Interviewer: What is the target?

Designer: A CinA C-terminal domain-containing protein from an unclassified Helicobacter, possibly just one domain of it. The structures and binding effects we discuss are all computed, not measured.

Interviewer: The target sequence is MREDLSKIVIEIFKKSNQTLSIAESCTGGLLSYQFTKISGASNVFVGSVVSYQNLAKMKILGVKKELLDLYSPYSNEVIEAMLQGIMNLTDSTFGLATSGLASGSNFRDIKVGDVFIGFKERNKDSIIIKKEFKGSREEVQLSASNVAIELLYNNIDKKY

The starting 63-residue minibinder is QTVTIYIFGRNVEITEEEHREARRLFRAFLRANARDPGGEYDDPETRELLKAYHEFQKRLAAR

Predicted complex (target, then binder):
């Protein structure tokens, strides 16, 4: 279960003195909740921002307006800027970010159900993936949250 | 060796050296942007770094 993976990550990070912060867009806080619902999360999870509109990406996370104009919020470039922004704000050792189209209309080459998901460890290059989810708005939000947790789990040191 | 990247709606094969250069340019932009998030001080260096990255990406996509 996805709750099991979030709990496992919290236990690993607690033992290794690592911290996590999250920058969400289309997942709307659902990804962050998968961590905060776990007892003991406050030892690991620093906090999150739901940068739902481009204005919030700019004002809170420091994403450059021109970057959003050139690449759209649905891009590797903006996800990486969101990761940089949240990790700068919180000084966390790890970050996750999500941005995509959970419902509505297609945007350029990005289709409804497309979500960019990013992972970063401090002082290492980011890992960014694009997933194409099916289903309702809520199903896309949950699937993207689950994939983000899997991305984090698969890319951290599990020696504890 | 080559890597395949997604630029402006299409997949492009680039060399590992080109990929490292793209990463270097974008990280330079990100570092500059972190010093003036949201562009409140209208930093021309940050704009020039993004421009350099974007021009590099356009050259890669044109192949």
């Amino acid at each position: 279960m996805r709750e099991d993976l979030s709990k496992i990550v919290i236990e690993i990070f607690k033992k290794s003195n690592q911290t996590l912060s999250i920058a969400e867009s289309c997942t709307g806080g659902l990804l962050s909740y998968q961590f905060t619902k776990i007892s003991g999360a406050s030892n690991v999870f620093v906090g999150s921002v739901v940068s739902y509109q481009n204005l919030a990406k700019m004002k809170i996370l420091g994403v450059k307006k021109e970057l959003l104009d050139l690449y759209s919020p649905y891009s590797n470039e903006v996800i990486e800027a969101m990761l940089q922004g949240i990790m700068n704000l919180t000084d966390s050792t790890f970050g996750l970010a999500t941005s995509g189209l959970a419902s509505g209309s297609n945007f350029r080459d990005i289709k409804v159900g497309d979500v960019f998901i990013g992972f970063k460890e401090r002082n290492k290059d980011s890992i960014i993936i694009k997933k194409e989810f099916k289903g309702s708005r809520e199903e896309v939000q949950l699937s993207a949250s689950n994939v983000a947790i899997e991305l984090l789990y698969n890319n951290i040191d599990k020696k504890y | 060796q080559t890597v395949t990247i997604y630029i402006f709606g299409r997949n492009v094969e680039i060399t590992e050296e080109e990929h490292r250069e793209a990463r270097r340019l974008f990280r330079a932009f990100l570092r500059a942007n972190a010093r003036d998030p949201g562009g409140e001080y209208d930093d021309p260096e940050t704009r020039e770094l993004l421009k350099a990255y974007h021009e590099f990406q356009k050259r890669l996509a044109a192949r």

Where does it sit?

Designer: On a mostly helical patch, where the target's Leu67, Leu70 and Tyr71 offer greasy surface among charged residues such as Lys64, Glu66, Glu77, Glu80 and Asp125.

Interviewer: With Leu50 to Ala and Tyr53 to Asn, how does the binder compare with the start?

Designer: It is predicted to bind far worse, with no reliable pose. In the binder's second helix, Leu50 covers the target's Glu66, Leu67 and Leu70, while Tyr53 rests on Tyr71 and hydrogen-bonds to Glu77. Shrinking both probably hollows out the interface. The start remains the current lead.

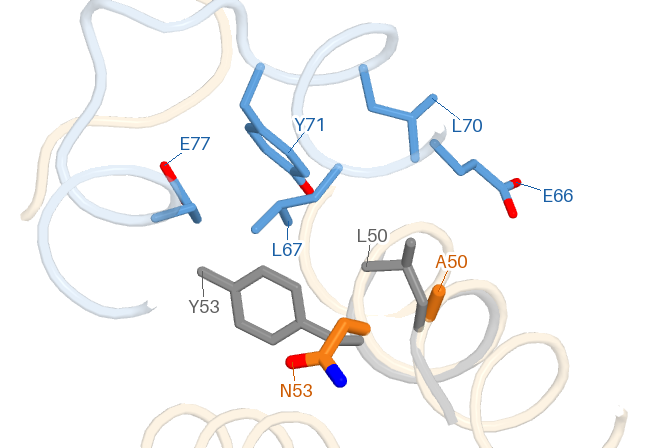
Leu50 to Ala and Tyr53 to Asn, overlaid on the earlier pose near target Leu67, Leu70, Tyr71 and Glu77, with old side chains gray, new ones orange and target residues blue. In every panel, a dashed line is a polar contact in that particular model; some don't hold up in repeat predictions, and the text doesn't count them.

Interviewer: Does Phe26 to Tyr hold the target more firmly?

Designer: No, less firmly, by prediction. This first-helix ring still lies against the target's Leu67, Glu77 and Glu80, and adds a hydrogen bond to Glu77's backbone. Perhaps that bond doesn't repay burying a hydroxyl.

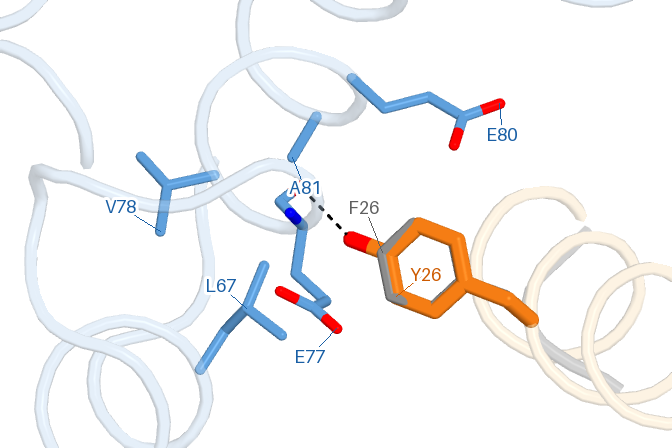
Phe26 to Tyr beside target Leu67, Glu77 and Glu80.

Interviewer: Is Asn33 to Trp stronger, weaker or unchanged?

Designer: Much weaker, as modelled. Asn33, in the first helix, hydrogen-bonds to the backbone of the target's Gly62 and touches Lys64. Tryptophan finds no convincing placement, possibly for lack of room.

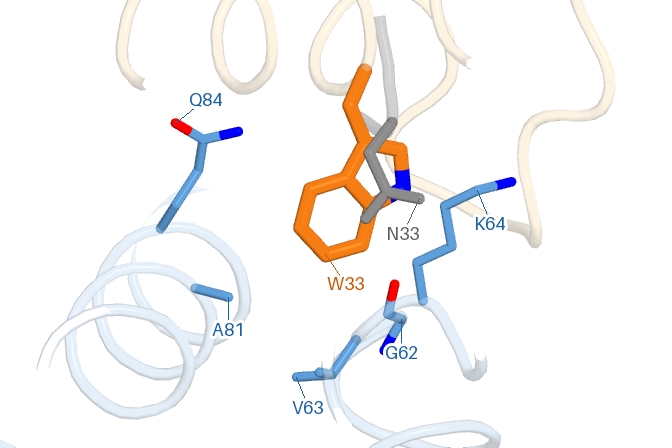
Asn33 to Trp beside target Gly62 and Lys64.

Interviewer: How does His54 to Leu affect the favourability of binding?

Designer: Computed favourability drops sharply, and the pose becomes uncertain. From the second helix, His54 meets the target's Leu70 and Tyr71, hydrogen-bonding to the latter. Leucine offers neither a flat ring nor a polar group.

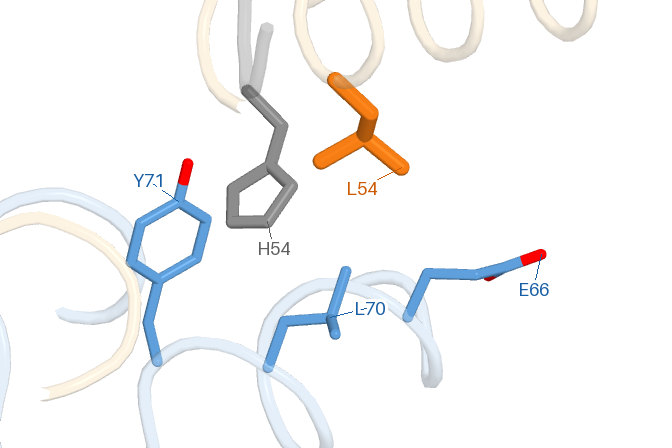
His54 to Leu beside target Leu70 and Tyr71.

Interviewer: Up, down or flat for Phe8 to Leu, His54 to Lys and Arg63 to Gln?

Designer: Far down in predicted binding, without a dependable pose. Two rings that meet the target's Tyr71 disappear, Phe8 in a loop and His54, while terminal Arg63 has no lasting contact to lose. The three effects can't be separated.

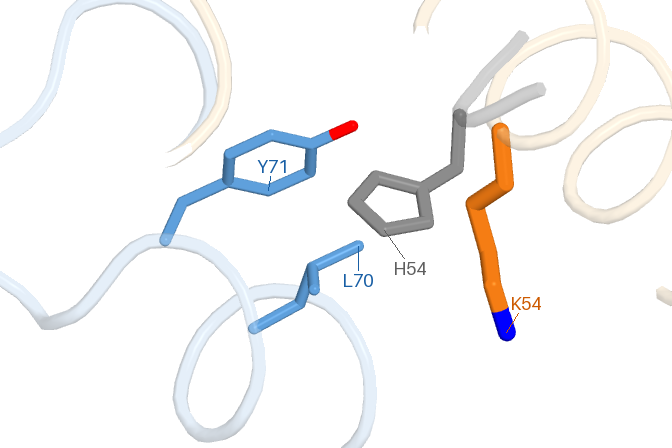
His54 to Lys beside target Leu70 and Tyr71.

Interviewer: Where does Phe29 to Tyr land against the current lead?

Designer: Above it in predicted binding, so it becomes the current lead. This first-helix ring stays on the target's Leu67 but leaves Lys64, which now hydrogen-bonds to the binder's Asp36 backbone. A hydroxyl may suit this boundary between greasy and polar surface.

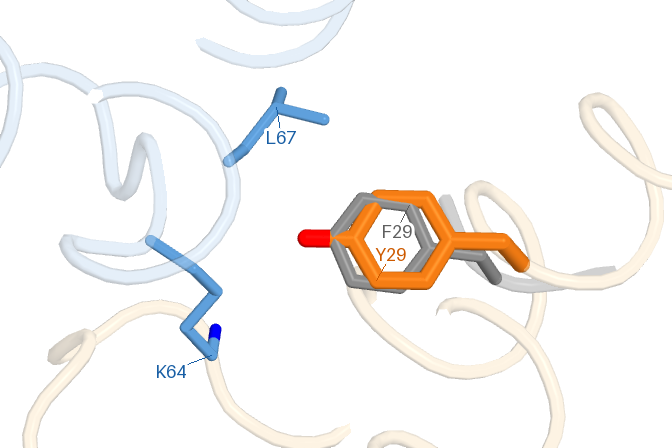
Phe29 to Tyr beside target Lys64 and Leu67.

Interviewer: How does binding compare after Leu30 to Tyr and Arg47 to Lys?

Designer: It is predicted to be far worse, with no trustworthy pose. Leu30, in the first helix, nestles against the target's Glu80, Ala81 and Gln84, whereas second-helix Arg47 only grazes Glu66. I suspect crowding by tyrosine, though neither edit is isolated.

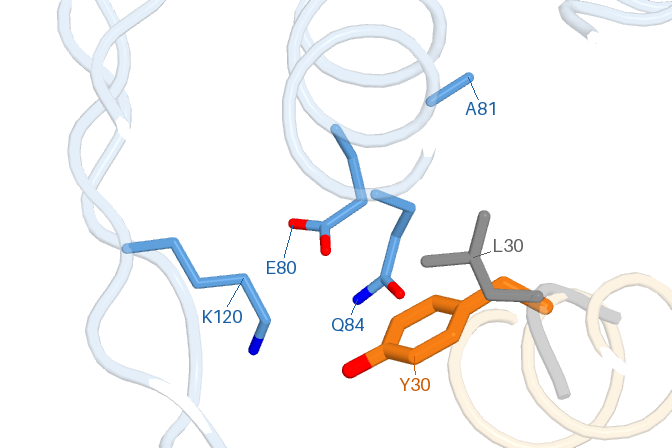
Leu30 to Tyr beside target Glu80, Ala81 and Gln84.

Interviewer: Do Gly9 to Phe, Gly39 to Ala and His54 to Ser give a firmer grip?

Designer: No, the expected grip is much looser and the placement unclear. The loop glycines only brush the target's Asp109 and Lys64, respectively, but may permit tight turns. Serine also removes the ring facing Leu70 and Tyr71, so any of these could matter.

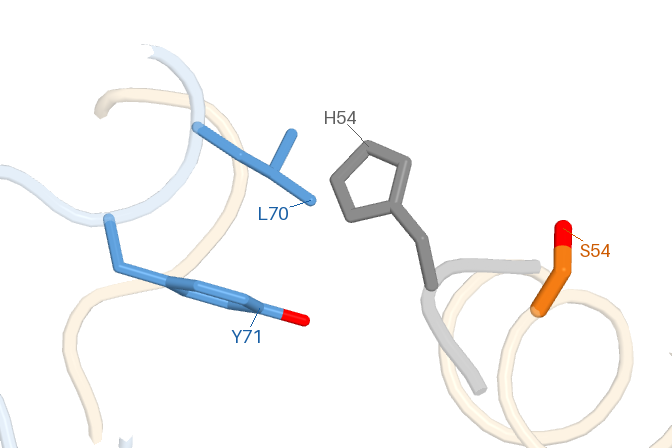
His54 to Ser beside target Leu70 and Tyr71.

Interviewer: Stronger, weaker or no change for Gln57 to His?

Designer: Weaker, by prediction. Either residue at this second-helix position just skims the target's Tyr71 and Glu77, and the binder's Arg47 even gains a salt bridge to Glu66. The contacts don't explain the decline.

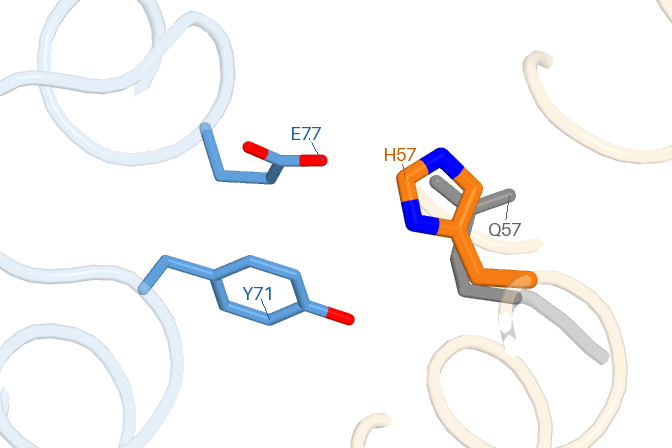
Gln57 to His beside target Tyr71 and Glu77.

Interviewer: What does Asp42 to Pro do to the favourability of binding?

Designer: It is essentially unaffected in the prediction, so the current lead stays. This loop aspartate has no stable contact, while proline reaches the target's Lys64. The binder's Glu40 and Tyr41 engage Lys65, and Arg47 pairs with Glu66, yet these additions bring no clear benefit.

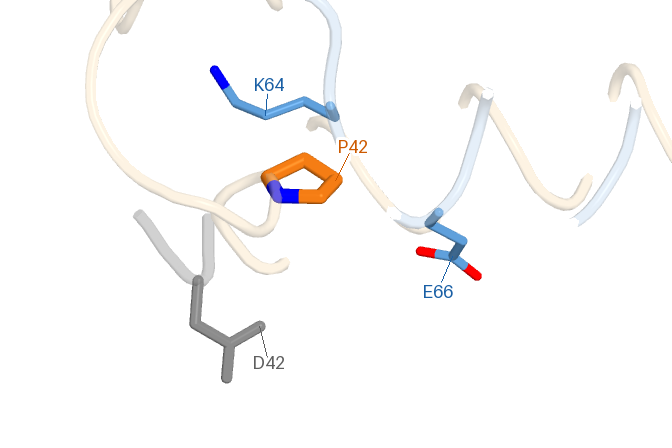
Asp42 to Pro near target Lys64 and Glu66, with the old binder overlaid on the new pose.

Interviewer: Does Arg23 to Tyr send binding up, down or neither?

Designer: Steeply down, as computed. From the first helix, Arg23 forms salt bridges with the target's Glu80 and Asp125. Tyrosine hydrogen-bonds to Glu80 and leans on Asp125, but this acidic pair apparently wants a positive charge.

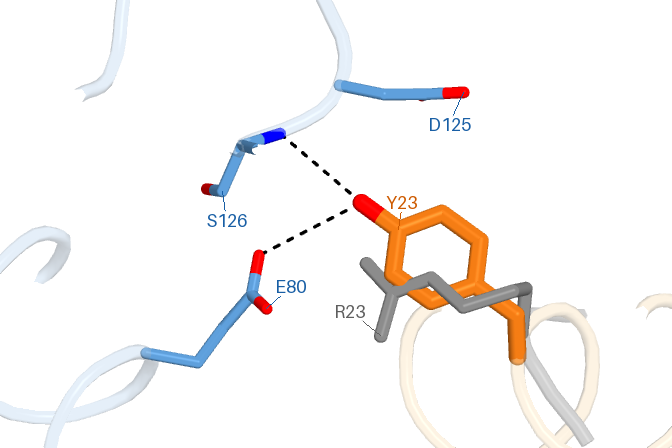
Arg23 to Tyr beside target Glu80 and Asp125.

Interviewer: Where do Arg27 to Lys and Tyr41 to His land?

Designer: Above the current lead in predicted binding, and both carry forward. Position 27, in the first helix, loses its salt bridge to the target's Asp125. But where Tyr41 has no consistent contact, histidine lies against Lys65 and Glu66 and hydrogen-bonds to Glu66. Its loop neighbours Gly39, Glu40 and Asp42 also engage the target's Lys64 or Lys65, while the binder's Asn33 eases off Lys64. The docked loop plausibly explains the gain, though the edits come together.

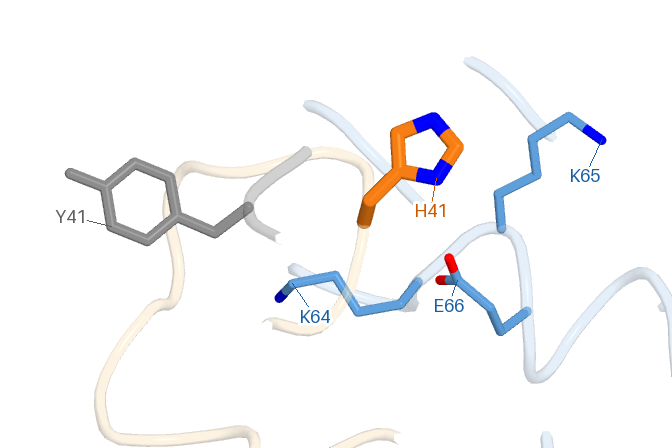
Tyr41 to His near target Lys64, Lys65 and Glu66, with the old binder overlaid on the new pose.

Interviewer: How does a design with Phe8 to Ser and Arg23 to Tyr compare?

Designer: It is expected to bind far worse. Serine leaves the target's Tyr71 and scarcely reaches Asp109. Tyrosine hydrogen-bonds to Glu80 and the Ser126 backbone but again forfeits both salt bridges, and that edit is already costly alone.

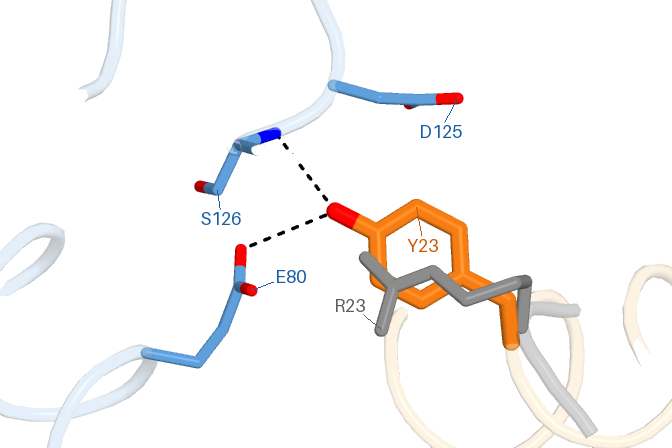
Arg23 to Tyr beside target Glu80, Asp125 and Ser126.

Interviewer: Is the target held more firmly with Arg31 to Ala and Tyr53 to Lys?

Designer: No, less firmly in the model. Position 31, in the first helix, hardly touches the target's Gln84 either way. Lys53 forms a salt bridge with Glu77 and a hydrogen bond with Tyr71, but the binder's positions 8, 53 and 54 all stop packing against Tyr71. Charge seems a poor substitute for that cover.

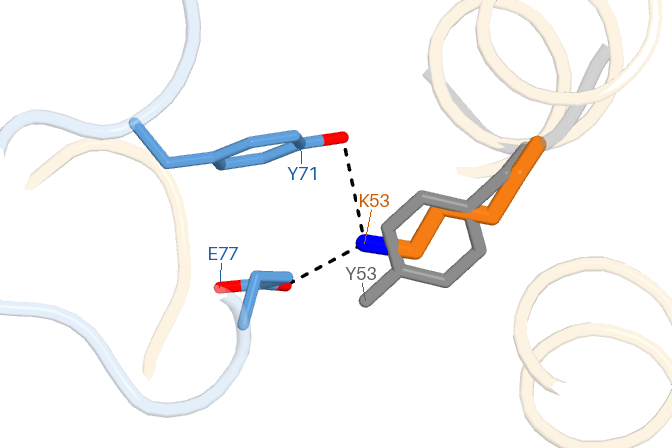
Tyr53 to Lys beside target Tyr71 and Glu77.

Interviewer: Is Asn33 to Asp stronger, weaker or the same?

Designer: Weaker, the prediction says. Asn33 now makes only glancing contacts, whereas aspartate pairs with the target's Lys64 and hydrogen-bonds to Gln84. However, the binder's Gly39, Glu40 and His41 lose contacts with Lys64 or Lys65. Aspartate may draw Lys64 away from the loop.

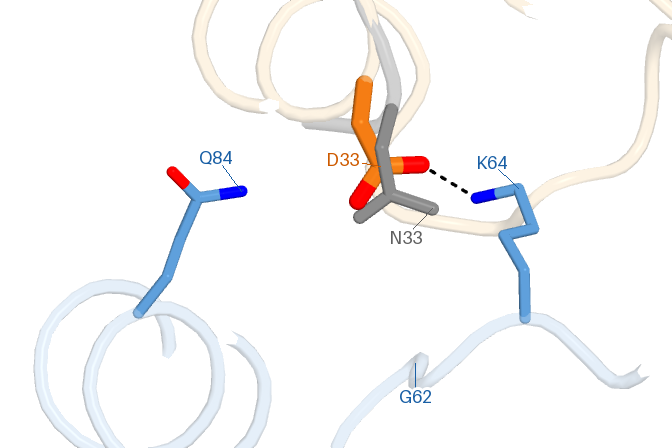
Asn33 to Asp beside target Gly62, Lys64 and Gln84.

Interviewer: How do Ile5 to Ala, Phe8 to Leu and His54 to Tyr affect favourability?

Designer: Predicted favourability rises, making this the current lead. Position 5, in the first strand, stays clear of the target, and Leu8 still meets the target's Tyr71. Tyr54 loses histidine's hydrogen bond but keeps a ring against Leu70 and Tyr71, and the binder's Gln57 now hydrogen-bonds to Tyr71 and Glu77. No single edit can take the credit, but the ring at 54 appears to matter more than its hydrogen bond.

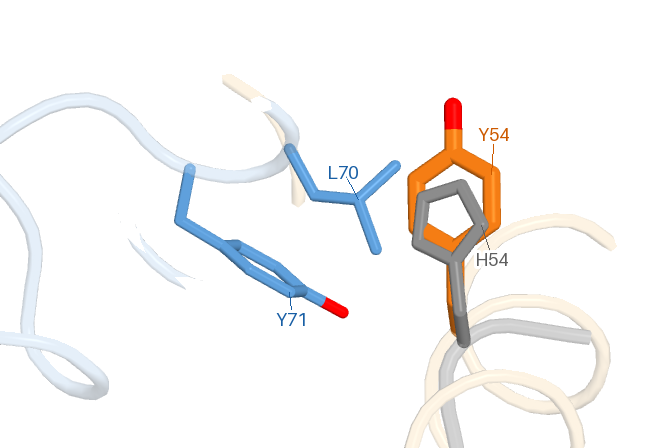
His54 to Tyr beside target Leu70 and Tyr71.

Interviewer: Up, down or flat with Gly9 to Ala and Leu30 to Gly?

Designer: Well down in predicted binding, and no pose is convincing. Gly9 has only slight contact with the target's Asp109. Removing Leu30's side chain would uncover Glu80, Ala81 and Gln84 and could loosen the binder's helix, though alanine might also strain the loop.

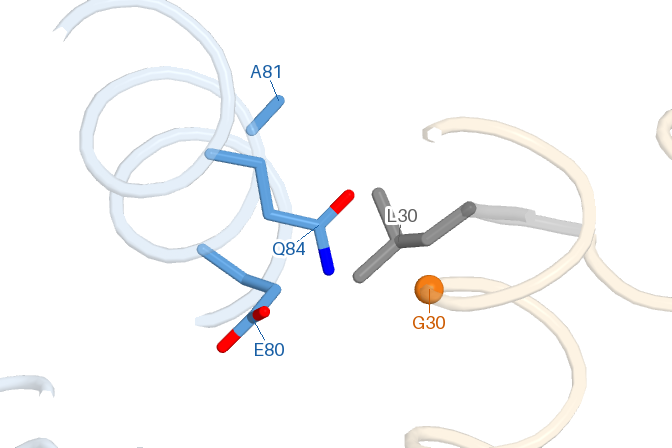
Leu30 to Gly beside target Glu80, Ala81 and Gln84.

Interviewer: Where does Tyr54 to Ile land?

Designer: Far below the current lead in predicted binding. Isoleucine keeps the target's Leu70 but loses Tyr71. The binder's Tyr6 also leaves Phe116 and Lys130, and Arg23 loses Asp125, despite new contacts from Leu8, Lys27 and Asn33. This again suggests that position 54 needs a ring.

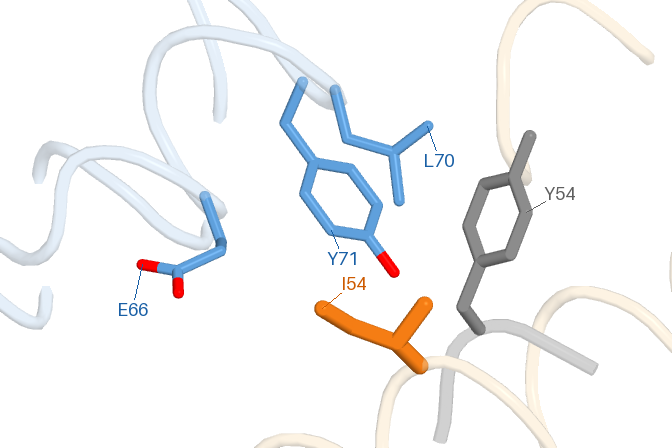
Tyr54 to Ile beside target Leu70 and Tyr71.

Interviewer: Which design is best overall?

Designer: The one combining Ile5 to Ala, Phe8 to Leu, Arg27 to Lys, Phe29 to Tyr, Tyr41 to His and His54 to Tyr. It has a confidently modelled interface and is predicted to bind far better than the start. Its sequence is QTVTAYILGRNVEITEEEHREARRLFKAYLRANARDPGGEHDDPETRELLKAYYEFQKRLAAR

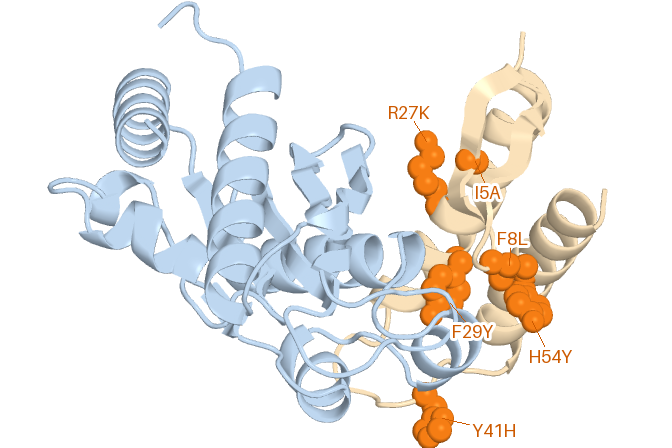
The whole final complex, with the target pale blue, the binder pale orange and side chains that differ from the start as orange spheres.

Interviewer: What does this target want from a binder?

Designer: The predictions favor close cover over the target's Leu67, Leu70 and Tyr71, supplied by the binder's Phe26, Tyr29, Leu50, aromatic rings at 53 and 54, and a hydrophobic residue at 8. They also favor Leu30 against the target's Ala81 and a positive Arg23 between Glu80 and Asp125. Around the edge, they prefer a small neutral Asn33, Gln57 bonding to the target's Tyr71 and Glu77, and a His41 loop lying along Lys64 to Glu66.

They argue against a hydroxyl at 26, bulk or negative charge at 33 and non-aromatic residues at 54, and less directly against resizing Leu30 or removing the Tyr53 ring. Above all, avoid adding a hydrogen bond or salt bridge at the expense of existing packing.